Side-chain swaps in a nanobody against a polymerase beta nucleotidyltransferase domain

The starting design was a 123-residue nanobody (VHH), modelled with its framework and all three CDRs against a helix-and-loop surface of a polymerase beta nucleotidyltransferase domain-containing protein from Bacteroidota. All structures and effects on binding were computed, and none has been tested by experiment. Residues are numbered sequentially along each chain, without an antibody numbering scheme.

Target sequence: MSDKSEYGLLVEDLELIISILEKNDRIKEIVLFGSRAKGNYSDGSDIDLALKGDNLELRDLTNVKIDLDGLLIPNKIDLVIFNRITEKALIEHIQRVGIVLYKRV

Starting nanobody: QVQLQESGGGLVQAGGSLRLSCAASGQTSNILRMGWFRQAPGKEREFVALIIRSSGRTYYADSVQGRFTISRDNAETTVYLQMNSLKPEDTAVYYCAALVPRRNSDPPYKGYWGQGTQVTVSS

Computed backbone of the complex, before any changes:
Amino acid sequence: MSDKSEYGLLVEDLELIISILEKNDRIKEIVLFGSRAKGNYSDGSDIDLALKGDNLELRDLTNVKIDLDGLLIPNKIDLVIFNRITEKALIEHIQRVGIVLYKRV
Amino acid sequence: QVQLQESGGGLVQAGGSLRLSCAASGQTSNILRMGWFRQAPGKEREFVALIIRSSGRTYYADSVQGRFTISRDNAETTVYLQMNSLKPEDTAVYYCAALVPRRNSDPPYKGYWGQGTQVTVSS
Repeated sequence: MSDKSEYGLLVEDLELIISILEKNDRIKEIVLFGSRAKGNYSDGSDIDLALKGDNLELRDLTNVKIDLDGLLIPNKIDLVIFNRITEKALIEHIQRVGIVLYKRV
Repeated sequence: QVQLQESGGGLVQAGGSLRLSCAASGQTSNILRMGWFRQAPGKEREFVALIIRSSGRTYYADSVQGRFTISRDNAETTVYLQMNSLKPEDTAVYYCAALVPRRNSDPPYKGYWGQGTQVTVSS
């Protein structure tokens, strides 16, 4: 198990999160945002992820959230579907500070 | 393939202590991490404490940091949660959980959960 960390998270935990999310073929891109992307997080900060992809619906989040809950990761993982965001401030935040963790080729 | 059995729950006065145990049985050699979660009535289940098998590194929710300690036996199949300085807000059902890898599977792991043990902290 790796002790390396990125954005205050173990690299192994990031890899597990990505491995779960990438199994849904509709998810094309995973973008980290919020305090961890800005660099002003604490150990207990949430993991905020925006999902981009083809015709993502809220039900797509239900299955991945069940799998993510099974990872026993100590942080709360918050998922949003980028194309369903209506708050302009959130869209601009993600565009300004978002860090692409995964992009399907 | 893995069974988890919690014990040690009960009623305790605020300021008191309890020790929870979770014994894992079955195919335990591949467990990557074990931990404790809790769920109070009307609330979502929340993380409490976690121990990584390979390194022994521990993690705690902010709300329990400094009061709770997760540990394990020498065989690494039983984990304990020592809960000190208990508060009424610690009242919940406490669940043991374990994560096991599943090679060539989707998802590449399986989470196992115990049935839970009630902890009640009276004021």

Nanobody residues R33, F37, L50, A97, L99 and W113 surrounded L72 in a target loop, while F47, L50 and Y59 lay against nearby P74. R33 also formed a salt bridge with target D13 and a hydrogen bond to the L72 backbone. In CDR3, D106 paired with target K23, and Y109 rested on target I20 and L71 while hydrogen-bonding to the D67 backbone. A script chose the swaps, making each design from the best so far, called the incumbent.

1. When R33Y/I52F/A97S/L99E were made in the starting design, predicted binding went down. The variant could not be placed reliably on the target. Tyrosine in CDR1 could not keep the salt bridge from R33 to target D13, and in CDR3, serine and glutamate brought polar groups to positions that had touched the target's L72. I52 had made no consistent contact. The loss could not be assigned to any one swap.

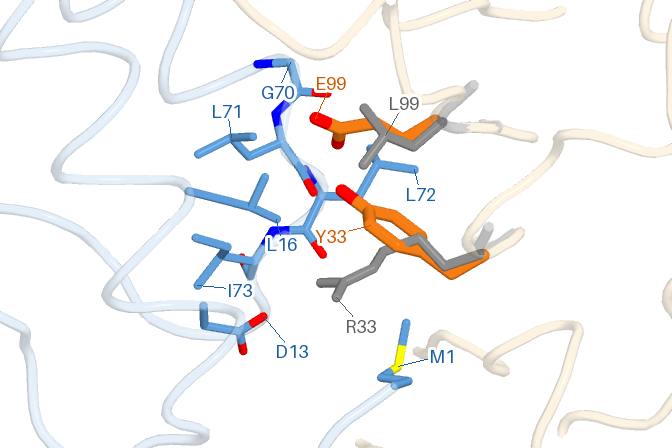
R33Y and L99E laid onto the earlier pose near target D13, L71 and L72, with old side chains in gray, new ones in orange and target residues in blue. In every panel, a dashed line is a polar contact in that particular model; only those that persist from model to model count as bonds in the text.

2. With R33L/P107E/Y109I in place, the nanobody was expected to bind less well. No dependable pose emerged. Leucine lacked the charge of R33, and isoleucine lacked the ring that Y109 had laid against target I20 and L71. P107 had only grazed target K23 and D67, so a glutamate there might have met either attraction or repulsion.

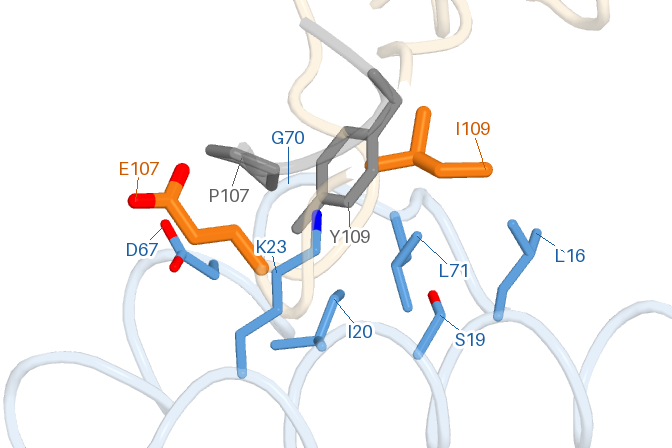
Y109I and P107E laid onto the earlier pose near target I20, K23, D67 and L71.

3. For this nanobody, Y59L was predicted to be about neutral for binding. Leucine at this CDR2 position lay against target P74 as tyrosine had, suggesting that a nonpolar surface sufficed. Elsewhere, nanobody L32 reached target E12, while D106 came close to the similarly charged target D67. The starting design remained the incumbent.

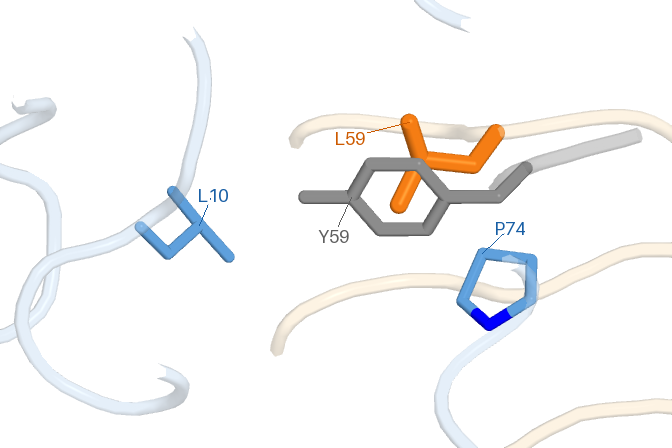
Y59L with target L10 and P74.

4. The S54R variant was predicted to be a stronger binder than the incumbent. In CDR2, serine had brushed target M1, and arginine brushed E12 instead. Nanobody I52 gained contact with target L10, although D106 again approached D67. A positive charge may have suited the acidic patch around E12, but so faint a contact did not fully explain the gain. This design became the incumbent.

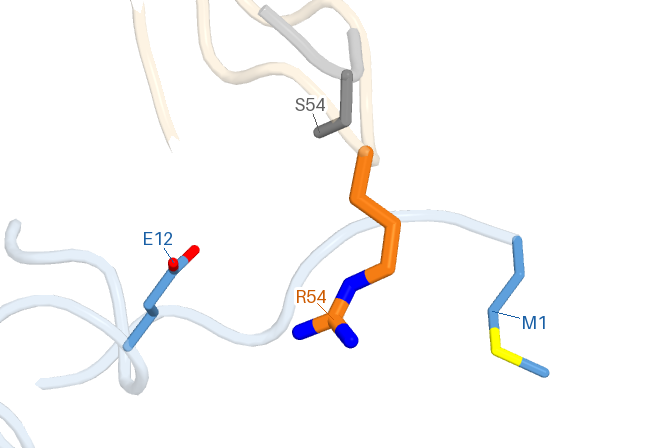
S54R with target M1 and E12.

5. When Y109W was made in the new incumbent, predicted binding fell. The tyrosine had fitted against target I20, D67, G70 and L71 and hydrogen-bonded to the D67 backbone, whereas the tryptophan variant had no trustworthy pose. The larger ring may have fitted poorly, and it lacked the tyrosine hydroxyl.

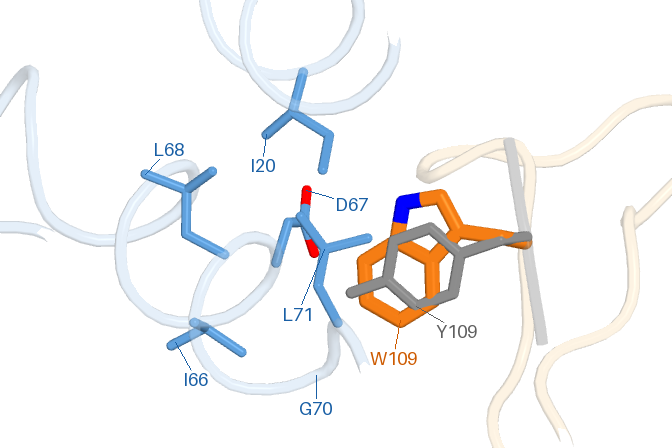
Y109W laid onto the earlier pose near target I20, D67, G70 and L71.

6. With I52G/S55R/P107G/P108I in place, the nanobody was expected to bind far less well. Its position on the target became uncertain. In CDR2, I52 had touched target L10 and S55 had hydrogen-bonded to D3. In CDR3, P107 had rested on target D67, and P108 on I20 and K23. Removing both prolines may have loosened that loop, although their effect could not be separated from the CDR2 swaps.

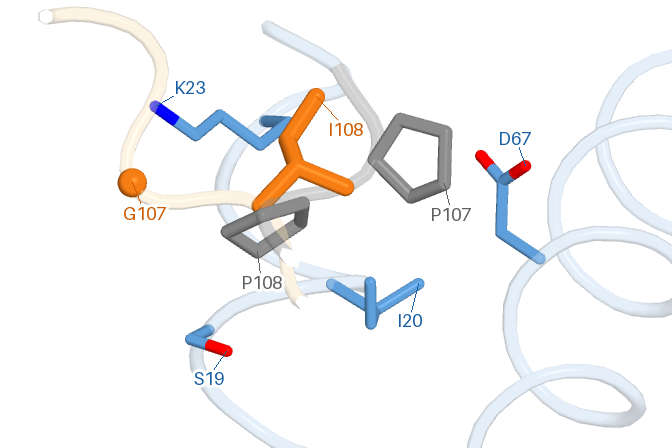
P108I and P107G with target S19, I20, K23 and D67.

7. For this nanobody, G111S left predicted binding about the same. The CDR3 glycine had made no lasting contact, and serine only skimmed target G70. The salt bridge from nanobody D106 to target K23 disappeared, as did the packing of Y109 against target D67. The swap was not carried forward.

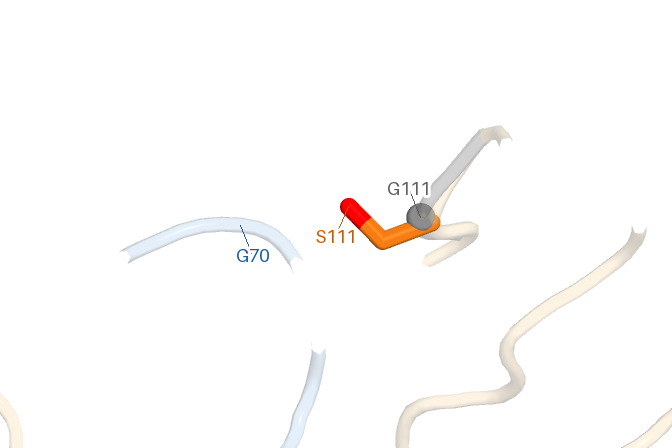
G111S with target G70.

8. The P107D variant was predicted to be a weaker binder than the incumbent. Proline had sat against target D67, and with aspartate the complex could not be modelled with confidence. Placing one carboxylate beside another probably caused repulsion in this pose, and the loop also lost a proline's rigidity.

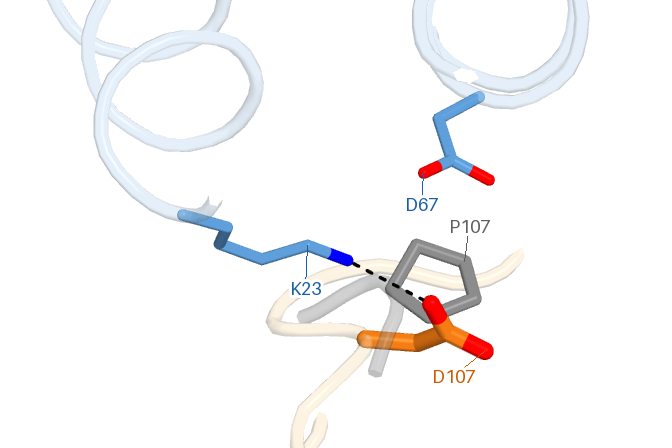
P107D with target K23 and D67.

9. When R33F/I52L/P107R/Y109R were made together, predicted binding dropped sharply. No reliable pose was found. Phenylalanine could not replace the salt bridges that R33 by then made with target E12 and D13. Leucine was a modest change beside target L10, but the new arginines replaced the P107 contact with target D67 and the Y109 ring on a largely nonpolar patch. Several of these changes could have contributed.

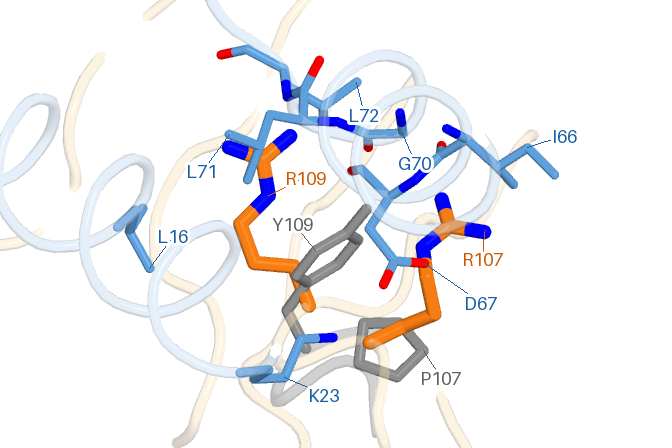
Y109R and P107R laid onto the earlier pose near target K23, D67, G70 and L71.

10. With R33K/A97S/P107Y in place, the nanobody was expected to bind less well. The pose was again unresolved. Lysine kept the positive charge facing target E12 and D13 but lacked arginine's broad hydrogen-bonding group. Serine added polarity beside target L72, and tyrosine added bulk beside D67, so the design did not show whether lysine alone would serve.

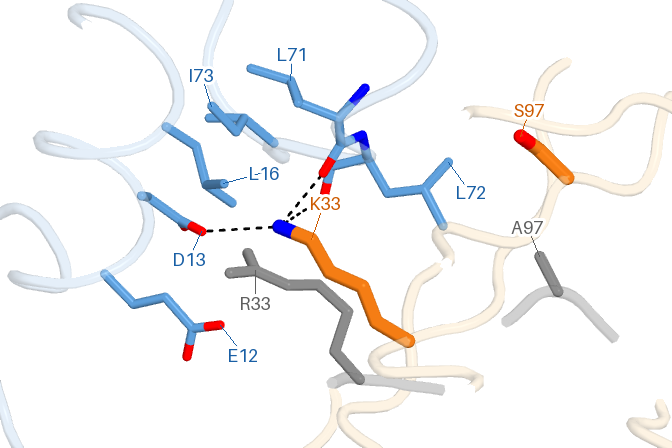
R33K and A97S with target E12, D13 and L72.

11. For this nanobody, S55T/A97I/R102L/P108K were predicted to help binding. The pose shifted. I97 touched target G70 as well as L72, where alanine had reached only L72. Framework F37 met target D69, and framework R45 formed a salt bridge with it. K108 gave up the proline's contacts with target I20 and K23 and lightly touched E22. T55 lost the hydrogen bond to target D3, and position 102 had no consistent contact before or after.

Nanobody L50 gained contact with target P74, while I52 left L10, L99 left L72 and D106 lost its bridge to K23. The larger side chain at 97 may have favored the new seating, but it was not tested alone. All four swaps entered the incumbent.

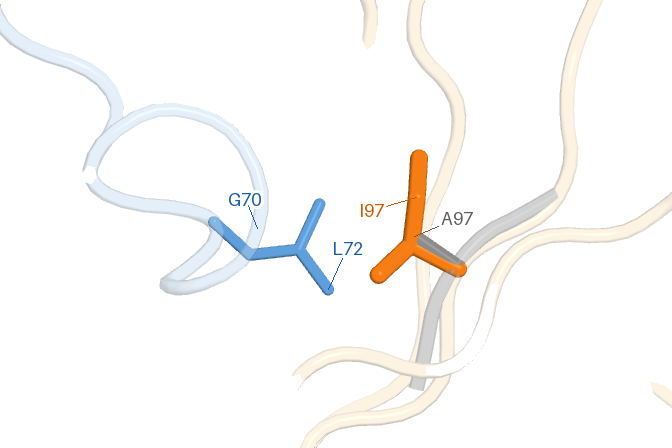
A97I with target G70 and L72, the old binder laid onto the new pose.

12. The P107D variant of this new incumbent was predicted to be the stronger binder. After the shift, P107 had lain against target I20 and K23 instead of D67, and aspartate now formed a salt bridge with K23. Neighboring K108 settled against target S19 and paired with E22, while D106 no longer crowded that glutamate. The contrast with design 8 suggested that the aspartate's value depended on which charge it faced. This design became the incumbent.

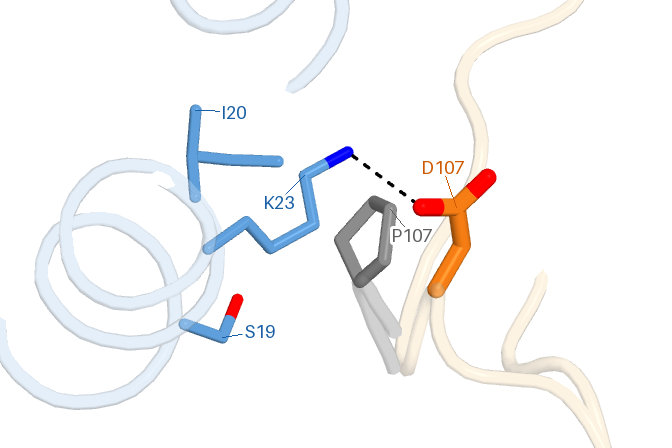
P107D with target S19, I20 and K23.

13. When G111S was made in this incumbent, predicted binding fell steeply. Glycine had just grazed target G70, whereas serine pressed against it and hydrogen-bonded to its backbone. However, the salt bridge between nanobody R45 and target D69 was lost. A side chain tolerated in design 7 apparently left too little room for the shifted pose, despite the added hydrogen bond.

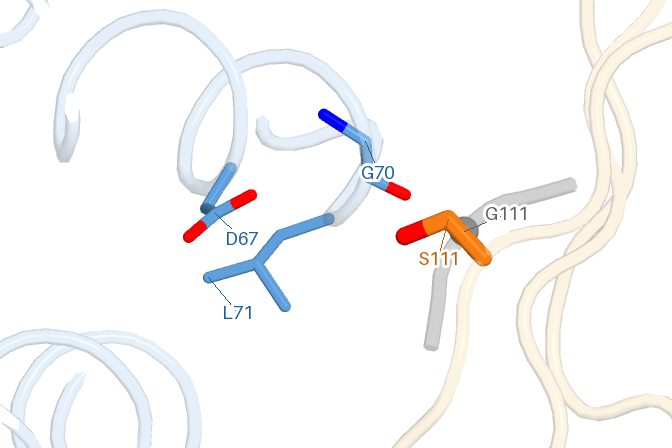
G111S with target D67, G70 and L71.

14. With N30G/I97A/D107P/G111S in place, the nanobody was expected to bind far less well. A97 kept target L72 but lost G70, against which S111 packed and hydrogen-bonded. P107 touched target K23 without a salt bridge, and position 30 in CDR1 remained out of consistent contact. Nanobody L99 and W113 regained target L72, but F37 and R45 lost D69, and K108 lost S19. G111S alone had already cost as much in broad terms, so the other swaps' shares were unclear.

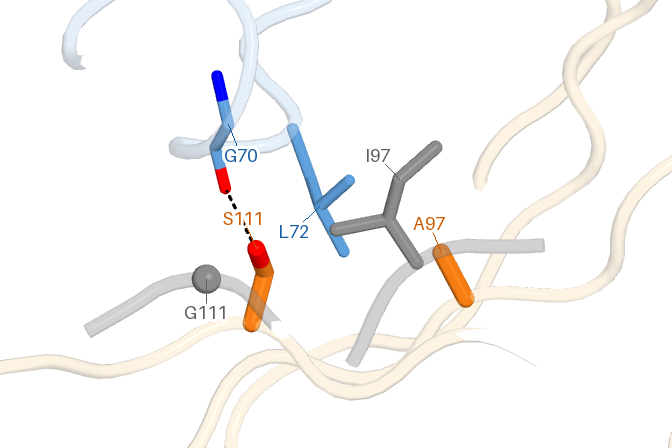
I97A and G111S with target G70 and L72.

15. For this nanobody, I97A/S105G/D107N/G111S were predicted to hinder binding greatly. The pose moved, with A97 again losing target G70 and S111 lying against it. N107 offered target K23 a neutral hydrogen bond in place of the salt bridge, and position 105 made no lasting contact in either form. Nanobody L99 and W113 returned to target L72, but L99 left L16, and F37 and R45 left D69. As in designs 13 and 14, S111 coincided with loss of the R45 bridge.

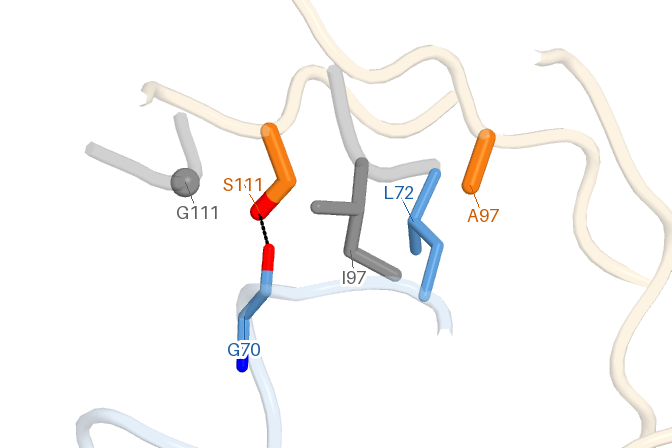
I97A and G111S beside target G70 and L72.

16. The L50V/I52L/N104G variant was predicted to be a stronger binder than the incumbent from design 12. The smaller V50 kept target L72 but released P74, and framework F47 gained contacts with target L72 and I73. L52 lightly touched target L10 and E12, where isoleucine had made no consistent contact, and position 104 had none before or after. Valine may have made room for F47, although no swap was isolated. This design became the incumbent.

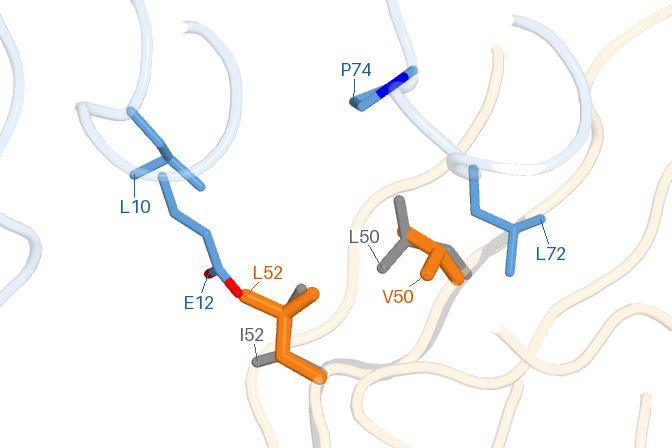
L50V and I52L with target L10, E12, L72 and P74.

17. When R33V was made alone, predicted binding went down sharply. Arginine had bridged target E12 and D13, hydrogen-bonded to the L71 and L72 backbone and lain against L72. With short, nonpolar valine, no credible pose remained. This supported reading R33 as an anchor, consistent with the losses in all the earlier designs that replaced it.

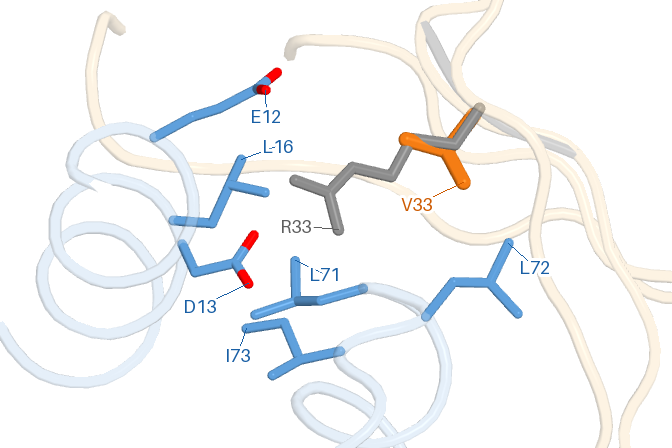
R33V laid onto the earlier pose near target E12, D13, L71 and L72.

Design 16 was the best overall, with a confidently modelled interface and far better predicted binding than the start. It carried L50V/I52L/S54R/S55T/A97I/R102L/N104G/P107D/P108K.

Final nanobody: QVQLQESGGGLVQAGGSLRLSCAASGQTSNILRMGWFRQAPGKEREFVAVILRRTGRTYYADSVQGRFTISRDNAETTVYLQMNSLKPEDTAVYYCIALVPLRGSDDKYKGYWGQGTQVTVSS

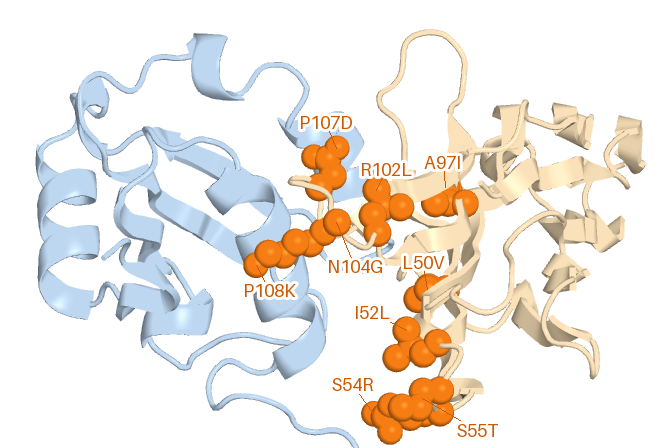
The whole final complex, with the target in pale blue, the nanobody in pale orange and side chains that differ from the start as orange spheres.

Taken together, the predictions favored a nonpolar enclosure for target L72, formed by nanobody F37, F47, V50 and I97, with R33 tying that loop's backbone to the acidic E12 and D13. Target P74 accepted either tyrosine or leucine from position 59 in the starting pose. Along the target helices, the favored arrangement put L99 and Y109 against L16 and matched opposite charges: nanobody R45 with target D69, D107 with K23 and K108 with E22. The predictions argued against replacing R33, enlarging Y109 to tryptophan or placing an acid at 107 when it faced target D67. In the final pose they favored keeping glycine at 111, apparently to preserve the framework's bridge to target D69.